Designing a minibinder against the ribonuclease P protein component

A surface rich in arginine and lysine poses a particular chemical problem. Opposite charges attract, but charged side chains are also well solvated, so a binder must repay the cost of displacing water with contacts that fit. The target here presents such a surface: it is the protein component of ribonuclease P from Alphaproteobacteria.

Target sequence: MSGRPALATLTKRADFVAASRAGRAGTPGFLLQARKRRETEADPTLVRVGFTCSKKVGNAVARNRAKRRLREAARTVLPEAGRPGWDYVLVGRAGATADRPYELLLGDLRRAVETVHAPKAPAP

The starting binder has 64 residues, arranged as an acidic N-terminal loop and two helices.

Starting sequence: PEDDELDDEDDELLQKMVDVIDQYQALARELAKQPGGPELYEQWKKTQREIEKYIDELARREAA

Folding the sequences together gives this model.
């Protein structure tokens, strides 16, 4: 309980650009991007998260609903699974983000976080 | 909660990149199943270049 890192929201475009260059894991419900900040960038104890959905998700109401679902999943999972000093971005998918059962979105995010932090696949 | 600096064009670029990442992963799975010919490998490399192009475009919009 008391060991949970603070979770903050990404707002700056440059932070989204930086995350796009970094590690990624696809899920049926969204794409996860993950970037380790330099120690001089922002509070190294924070986990930060950002959300984006294109117009393909639907009108503004549908986009906001999809972002809300992703935000709730992040608020549930990242305080326990996210790493301090890391930025995460969840990119919504048309249809899937809005339609996928919420419990499955949570599982998606847990696995995606494990994937982006996993060592490289072992050699054959 | 939703006040970020991304506009609709930025969101579109990120979604296009997601679509190409899906293609990249699908091609990687095909390559893993069989010794792919040069066509499959080149398609896979093309997806990497397309991802980089979308990232570069997103970055150029920031600098503008």
């Amino acid at each position: 309980m008391s060991g949970r890192p603070a979770l903050a929201t990404l707002t700056k475009r440059a932070d989204f650009v930086a995350a796009s260059r970094a590690g990624r894991a696809g899920t049926p419900g969204f794409l996860l991007q993950a970037r380790k900040r330099r120690e001089t960038e922002a509070d190294p104890t924070l986990v930060r998260v950002g959300f984006t959905c294109s117009k393909k998700v639907g009108n503004a109401v549908a986009r906001n609903r999809a972002k809300r679902r992703l935000r709730e999943a992040a608020r549930t999972v990242l305080p326990e699974a996210g790493r301090p000093g890391w930025d995460y971005v969840l990119v919504g998918r048309a249809g899937a983000t809005a339609d996928r059962p919420y419990e499955l979105l949570l599982g998606d995010l847990r696995r995606a976080v494990e994937t982006v932090h996993a060592p490289k696949a072992p050699a054959p | 909660p939703e006040d970020d600096e991304l506009d609709d064009e930025d969101d579109e670029l990120l979604q296009k990149m997601v679509d190409v990442i899906d293609q990249y992963q699908a091609l990687a799975r095909e390559l893993a199943k069989q010794p792919g010919g040069p066509e499959l490998y080149e398609q896979w490399k093309k997806t990497q270049r397309e991802i980089e192009k979308y990232i570069d475009e997103l970055a150029r919009r920031e600098a503008a």

All structures and binding effects here are computed estimates, untested by experiment. Each variant is made from and compared with the baseline, the best design so far, and edits always refer to the binder.

Variant 1. The predicted effect of p.Gln15Glu/p.Met17Lys on affinity is strongly detrimental. In the baseline's first helix, Gln15 rests against target Ser54 and Met17 against target Ser20. Both neutral side chains become charged, and the variant has no reliable bound arrangement. Desolvating a new charge may be costly, but this pair cannot show which edit matters.

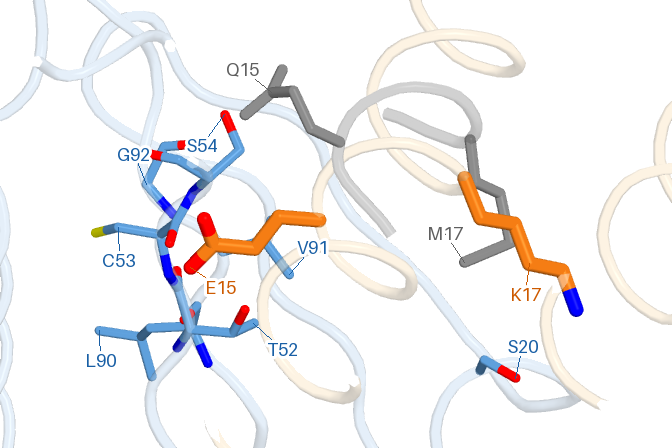
The p.Gln15Glu/p.Met17Lys variant overlaid on the baseline near target Ser20 and Ser54, with old side chains gray, new ones orange and target residues blue. The close-ups each come from a single predicted structure, whose polar contacts are dashed; the text goes by what most predictions agree on, which may be fewer bonds.

Variant 2. Should the binder carry p.Asp10Glu/p.Gln15Asn, its affinity is expected to fall sharply. Binder Asp10 forms a salt bridge with target Arg13, while Gln15 meets target Ser54. The edits preserve both functional groups, lengthening one side chain and shortening the other, yet the binder can no longer be placed with confidence. Reach may matter at either position.

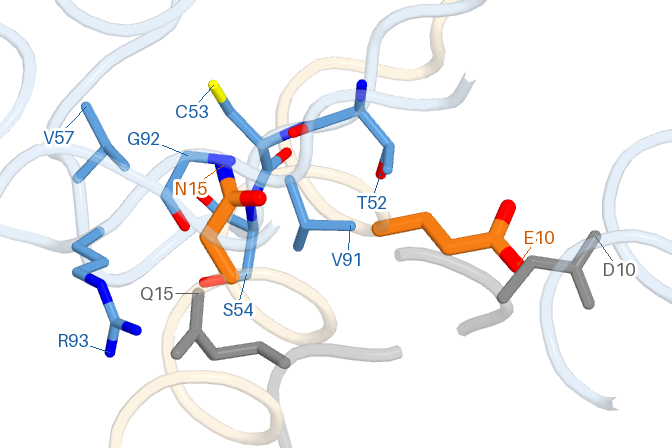
The p.Asp10Glu/p.Gln15Asn variant overlaid on the baseline near target Thr52, Ser54 and Val57.

Variant 3. With p.Ala28Arg in place, the binder is predicted to bind much worse. Ala28, farther along the first helix, has no steady contact with the target, and the arginine variant yields no dependable complex. A bulky cation could disturb the binder's fold or repel the basic target, but the contacts do not explain the loss.

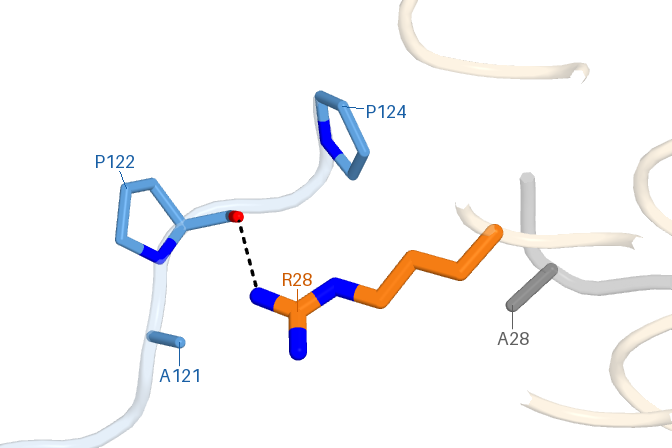
The p.Ala28Arg edit with target Ala121, Pro122 and Pro124.

Variant 4. The edits p.Glu2Asn/p.Asp11Tyr leave the modelled binder far weaker than the baseline. Glu2, in the loop, pairs with target Arg71. Asp11, in the first helix, hydrogen-bonds to target Thr52, touches Cys53 and forms a salt bridge with Arg63. Two acids disappear together and no credible binding mode remains, so their separate costs cannot be read here.

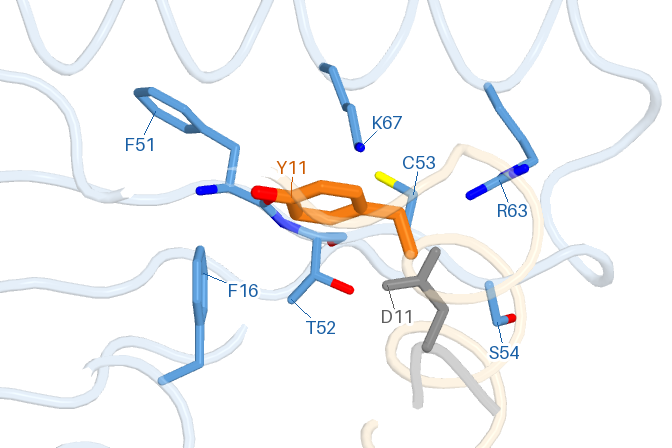
The p.Asp11Tyr edit overlaid on the baseline near target Thr52, Cys53 and Arg63.

Variant 5. The expected effect of p.Gln15Glu alone on affinity is essentially none. Glutamate keeps the contact with target Ser54, adds hydrogen bonds to that residue and the Ala94 backbone, and reaches Lys56. Meanwhile, binder Asp11 loses its hydrogen bond to target Thr52, and binder Glu62 its salt bridge to target Arg13. Gains and losses appear to cancel. This points to p.Met17Lys, alone or in combination, as the trouble in variant 1.

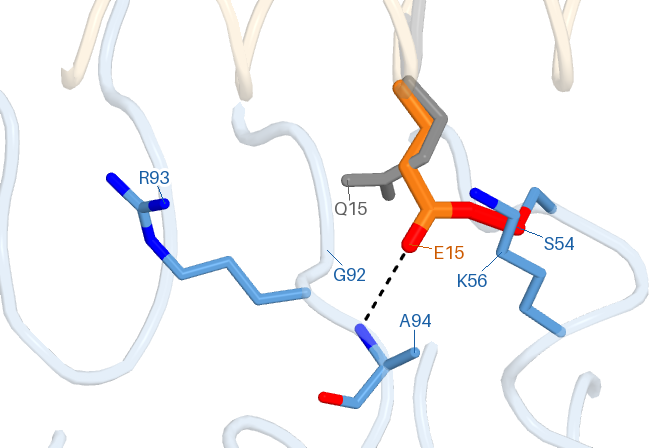
The p.Gln15Glu edit with target Ser54, Lys56 and Ala94.

Variant 6. Should the binder carry p.Leu14Phe, its predicted affinity rises. Leu14, in the first helix, touches only target Thr52, whereas phenylalanine spans target Phe16, Ser20, Thr52 and Val91. The broad aromatic ring probably fills this partly nonpolar patch more completely, outweighing the lost contact between binder Leu58 and target Val17. This variant becomes the baseline.

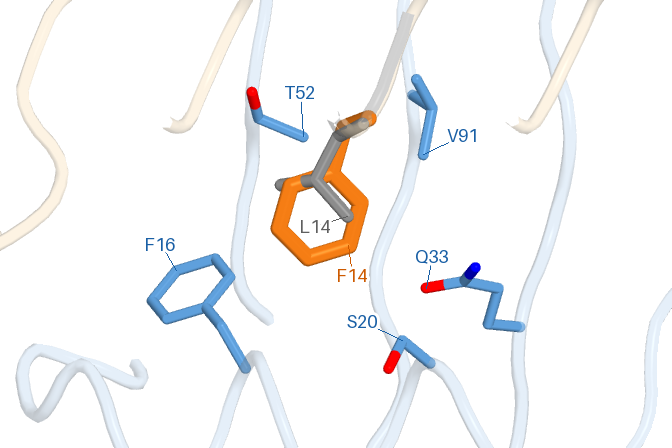
The p.Leu14Phe edit with target Phe16, Ser20, Thr52 and Val91.

Variant 7. With p.Asp11Tyr in place, the binder is expected to bind much worse. Baseline Asp11 engages target Thr52, Cys53, Ser54 and Arg63, while the tyrosine variant finds no convincing placement. Tyrosine can hydrogen-bond, but it is uncharged and much larger, and either difference may be responsible. This edit could therefore account for variant 4, leaving the importance of binder Glu2 unresolved.

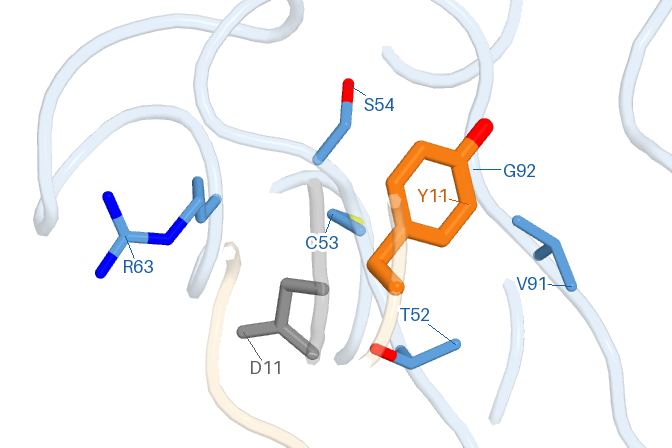
The p.Asp11Tyr edit with target Thr52, Cys53, Ser54 and Arg63.

Variant 8. The edits p.Met17Ile/p.Ile55Lys leave computed binding about equal to the baseline's. Isoleucine at position 17 gives up methionine's contact with target Ser20. In the second helix, Lys55 lies against target Ser20 and Arg21, as Ile55 does, and adds hydrogen bonds involving the backbone, but it brings positive charge near target Arg24. These changes may offset one another, and neither edit is kept.

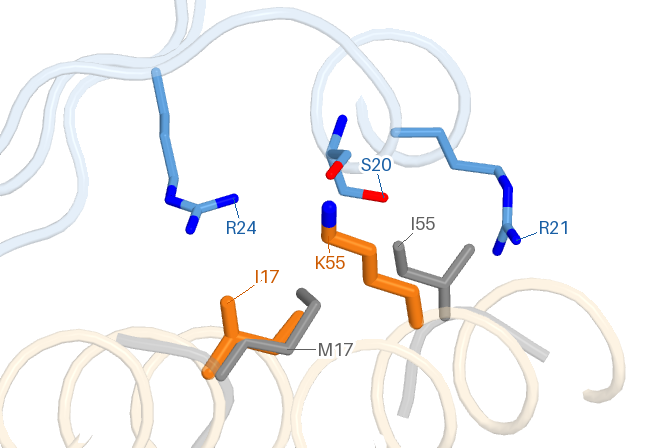
The p.Met17Ile/p.Ile55Lys edits with target Ser20, Arg21 and Arg24.

Variant 9. The computed effect of p.Phe14Leu/p.Arg61Val on affinity is severely detrimental. The first edit removes the ring lying against target Phe16 and Val91, and the second removes a positive charge on the second helix near target Arg13. No trustworthy complex emerges. Since the starting design docks with Leu14, reversion alone seems an insufficient explanation, and Val61 probably contributes.

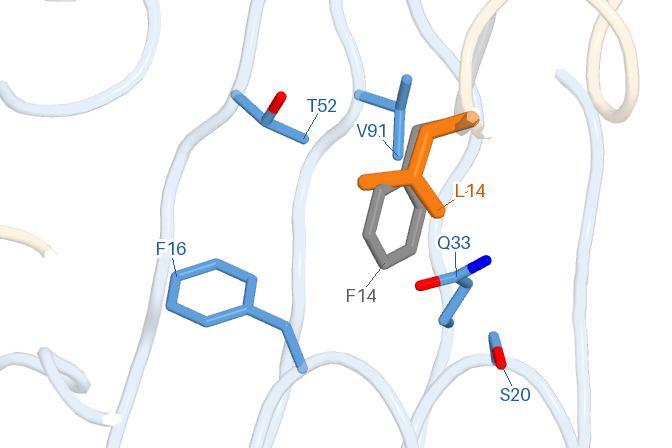
The p.Phe14Leu edit with target Phe16, Ser20, Thr52 and Val91.

Variant 10. Should the binder carry p.Arg61Asp, its affinity is predicted to fall steeply. Binder Arg61 sits close to target Arg13, so simple electrostatics would favor an acid, yet the variant has no well-defined bound position. The contacts do not explain this. Arginine might support the second helix or balance the binder's own acids, and aspartate is a poorer helix former.

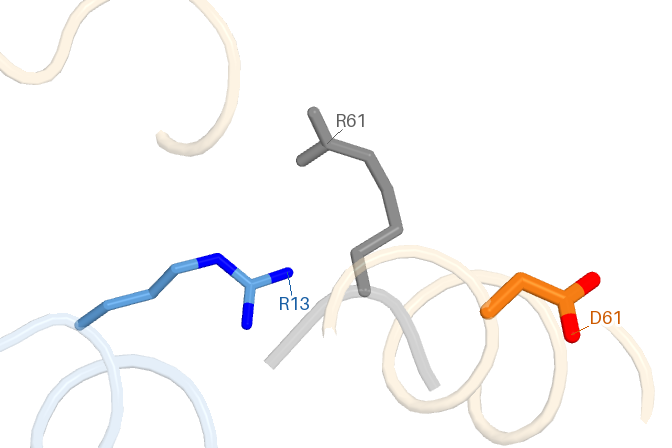
The p.Arg61Asp variant overlaid on the baseline beside target Arg13.

Variant 11. With p.Asp11Leu in place, modelled binding is far worse. Leucine branches much as aspartate does, but it can supply neither the hydrogen bond to target Thr52 nor the salt bridge to Arg63, and the binder's placement becomes uncertain. Taken with the tyrosine result, this suggests that the site needs polar chemistry and that aromatic bulk is not the only problem.

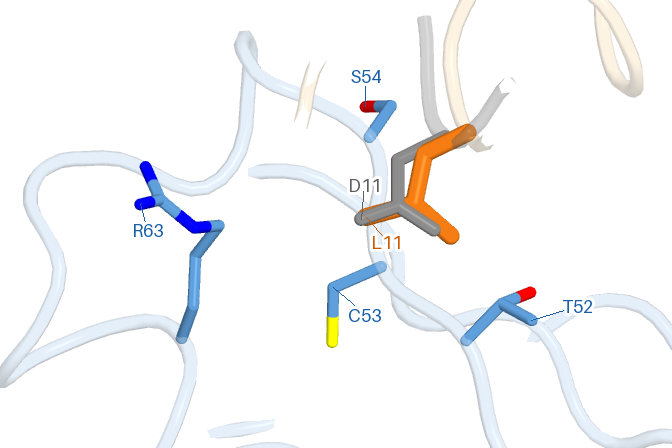
The p.Asp11Leu edit with target Thr52, Cys53, Ser54 and Arg63.

Variant 12. The edit p.Glu5Asn is predicted to make the binder weaker than the baseline. Glu5 holds the binder's loop along target Thr11, Lys12 and Arg13 through backbone hydrogen bonds and a salt bridge to Lys12. The shorter, neutral asparagine engages only Thr11. Binder Asp4 also loses contact with target Thr11, and a new salt bridge from binder Asp3 to target Arg71 apparently fails to compensate.

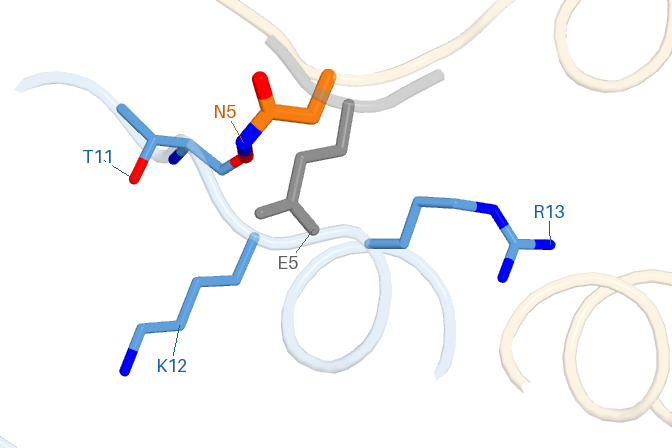
The p.Glu5Asn edit with target Thr11, Lys12 and Arg13.

Variant 13. The expected effect of p.Gln15Glu/p.Lys53Ala on affinity is strongly detrimental. Baseline Gln15 touches target Ser54, while Lys53, in the second helix, has no lasting target contact. The variant cannot be positioned reliably. Because p.Gln15Glu is neutral in the starting design, suspicion falls on p.Lys53Ala or the combination, although the contacts offer no mechanism.

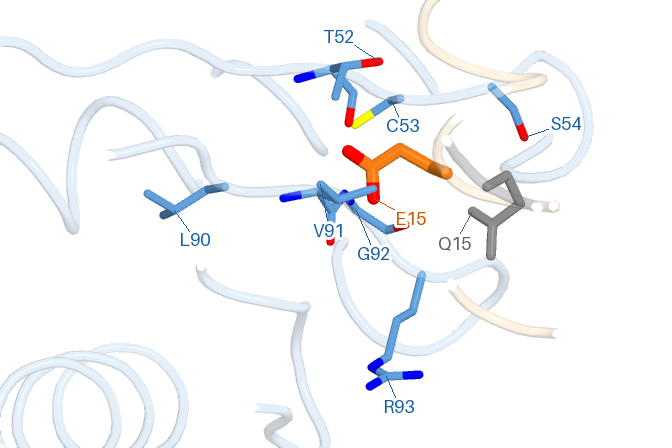
The p.Gln15Glu edit overlaid on the baseline near target Ser54, Val91 and Arg93.

Variant 14. Should the binder carry p.Tyr41Arg/p.Glu62Ala, its predicted affinity rises greatly. Both positions lie in the second helix. Tyr41 has no steady target contact, and arginine only grazes target Pro124. Glu62 touches target Ala14, whereas alanine nestles against both Arg13 and Ala14. Elsewhere, binder Phe14 loses contact with target Ser20. A small, helix-favoring residue may seat the helix end better, but these modest changes hardly explain so large a gain, and neither edit can be credited alone. Both enter the baseline.

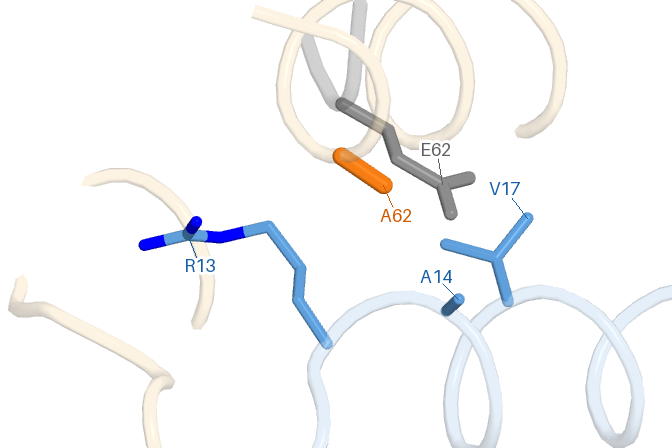
The p.Glu62Ala edit with target Arg13, Ala14 and Val17.

Variant 15. With p.Glu12Asp/p.Arg61Lys in place, the binder is expected to bind worse. Glu12, in the first helix, forms a salt bridge with target Lys56. Aspartate still touches that lysine but trades the bridge for a hydrogen bond to target Ser54. Lys61 keeps a positive charge beside target Arg13 and now touches it, while Arg13 loses a backbone hydrogen bond with binder Glu5 and its contact with binder Ala62. New contacts from binder Phe14 and Leu58 seem not to repay these losses, and either edit could be responsible.

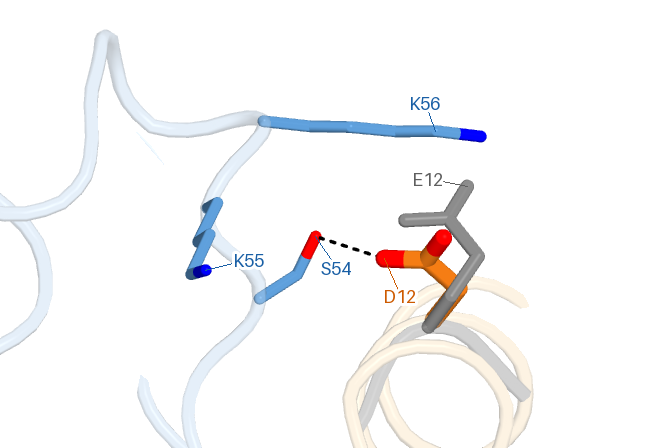
The p.Glu12Asp edit with target Ser54, Lys55 and Lys56.

Variant 16. The edits p.Asp11Glu/p.Ile55Lys make computed binding far weaker than the baseline's. Glu11 retains the bonds to target Thr52 and Arg63 and gains a salt bridge to Lys67, but leaves Ser54. Binder Asp4 loses its own bridge to target Lys67, and binder Glu5 and Glu12 also shed contacts. Lys55 stays on target Arg21, loses Ser20 and approaches the like-charged Arg24. As Lys55 is tolerated in variant 8, the longer acid may be displacing its neighbors, though it is not tested alone.

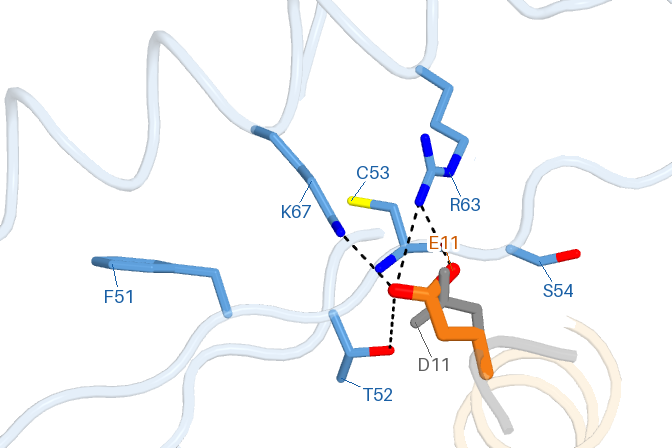
The p.Asp11Glu edit with target Thr52, Arg63 and Lys67.

The best design overall is variant 14, which carries p.Leu14Phe/p.Tyr41Arg/p.Glu62Ala. Its interface is modelled with confidence, and it is predicted to bind far better than the start.

Final sequence: PEDDELDDEDDELFQKMVDVIDQYQALARELAKQPGGPELREQWKKTQREIEKYIDELARRAAA

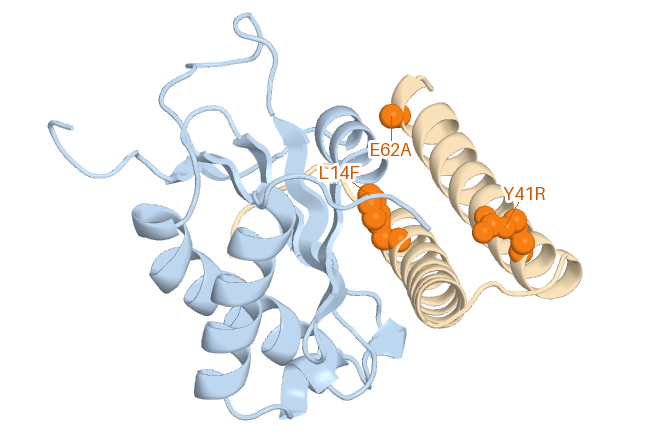
The final complex, with the target pale blue, the binder pale orange and side chains that differ from the start as orange spheres.

For this target, the predictions favor precisely placed acids around a nonpolar center. Binder position 11 prefers aspartate, facing target Thr52 and Arg63, and position 5 prefers glutamate to asparagine along the target's loop. Binder Asp4, Asp8, Asp10, Glu12 and Asp22 supply further salt bridges, though none is tested alone. At the center, position 14 favors an aromatic ring against target Phe16, Thr52 and Val91, with binder Val18 and Ile21 covering target Leu31. In the second helix, Arg41 and the small Ala62 are favored as a pair.

The predictions argue against uncharged side chains at binder position 11, arginine at 28 and aspartate at 61, and less directly against lysine at 17 and alanine at 53. They also counsel care over side-chain length even when charge is preserved, and against assuming that every basic residue on the target calls for another acid.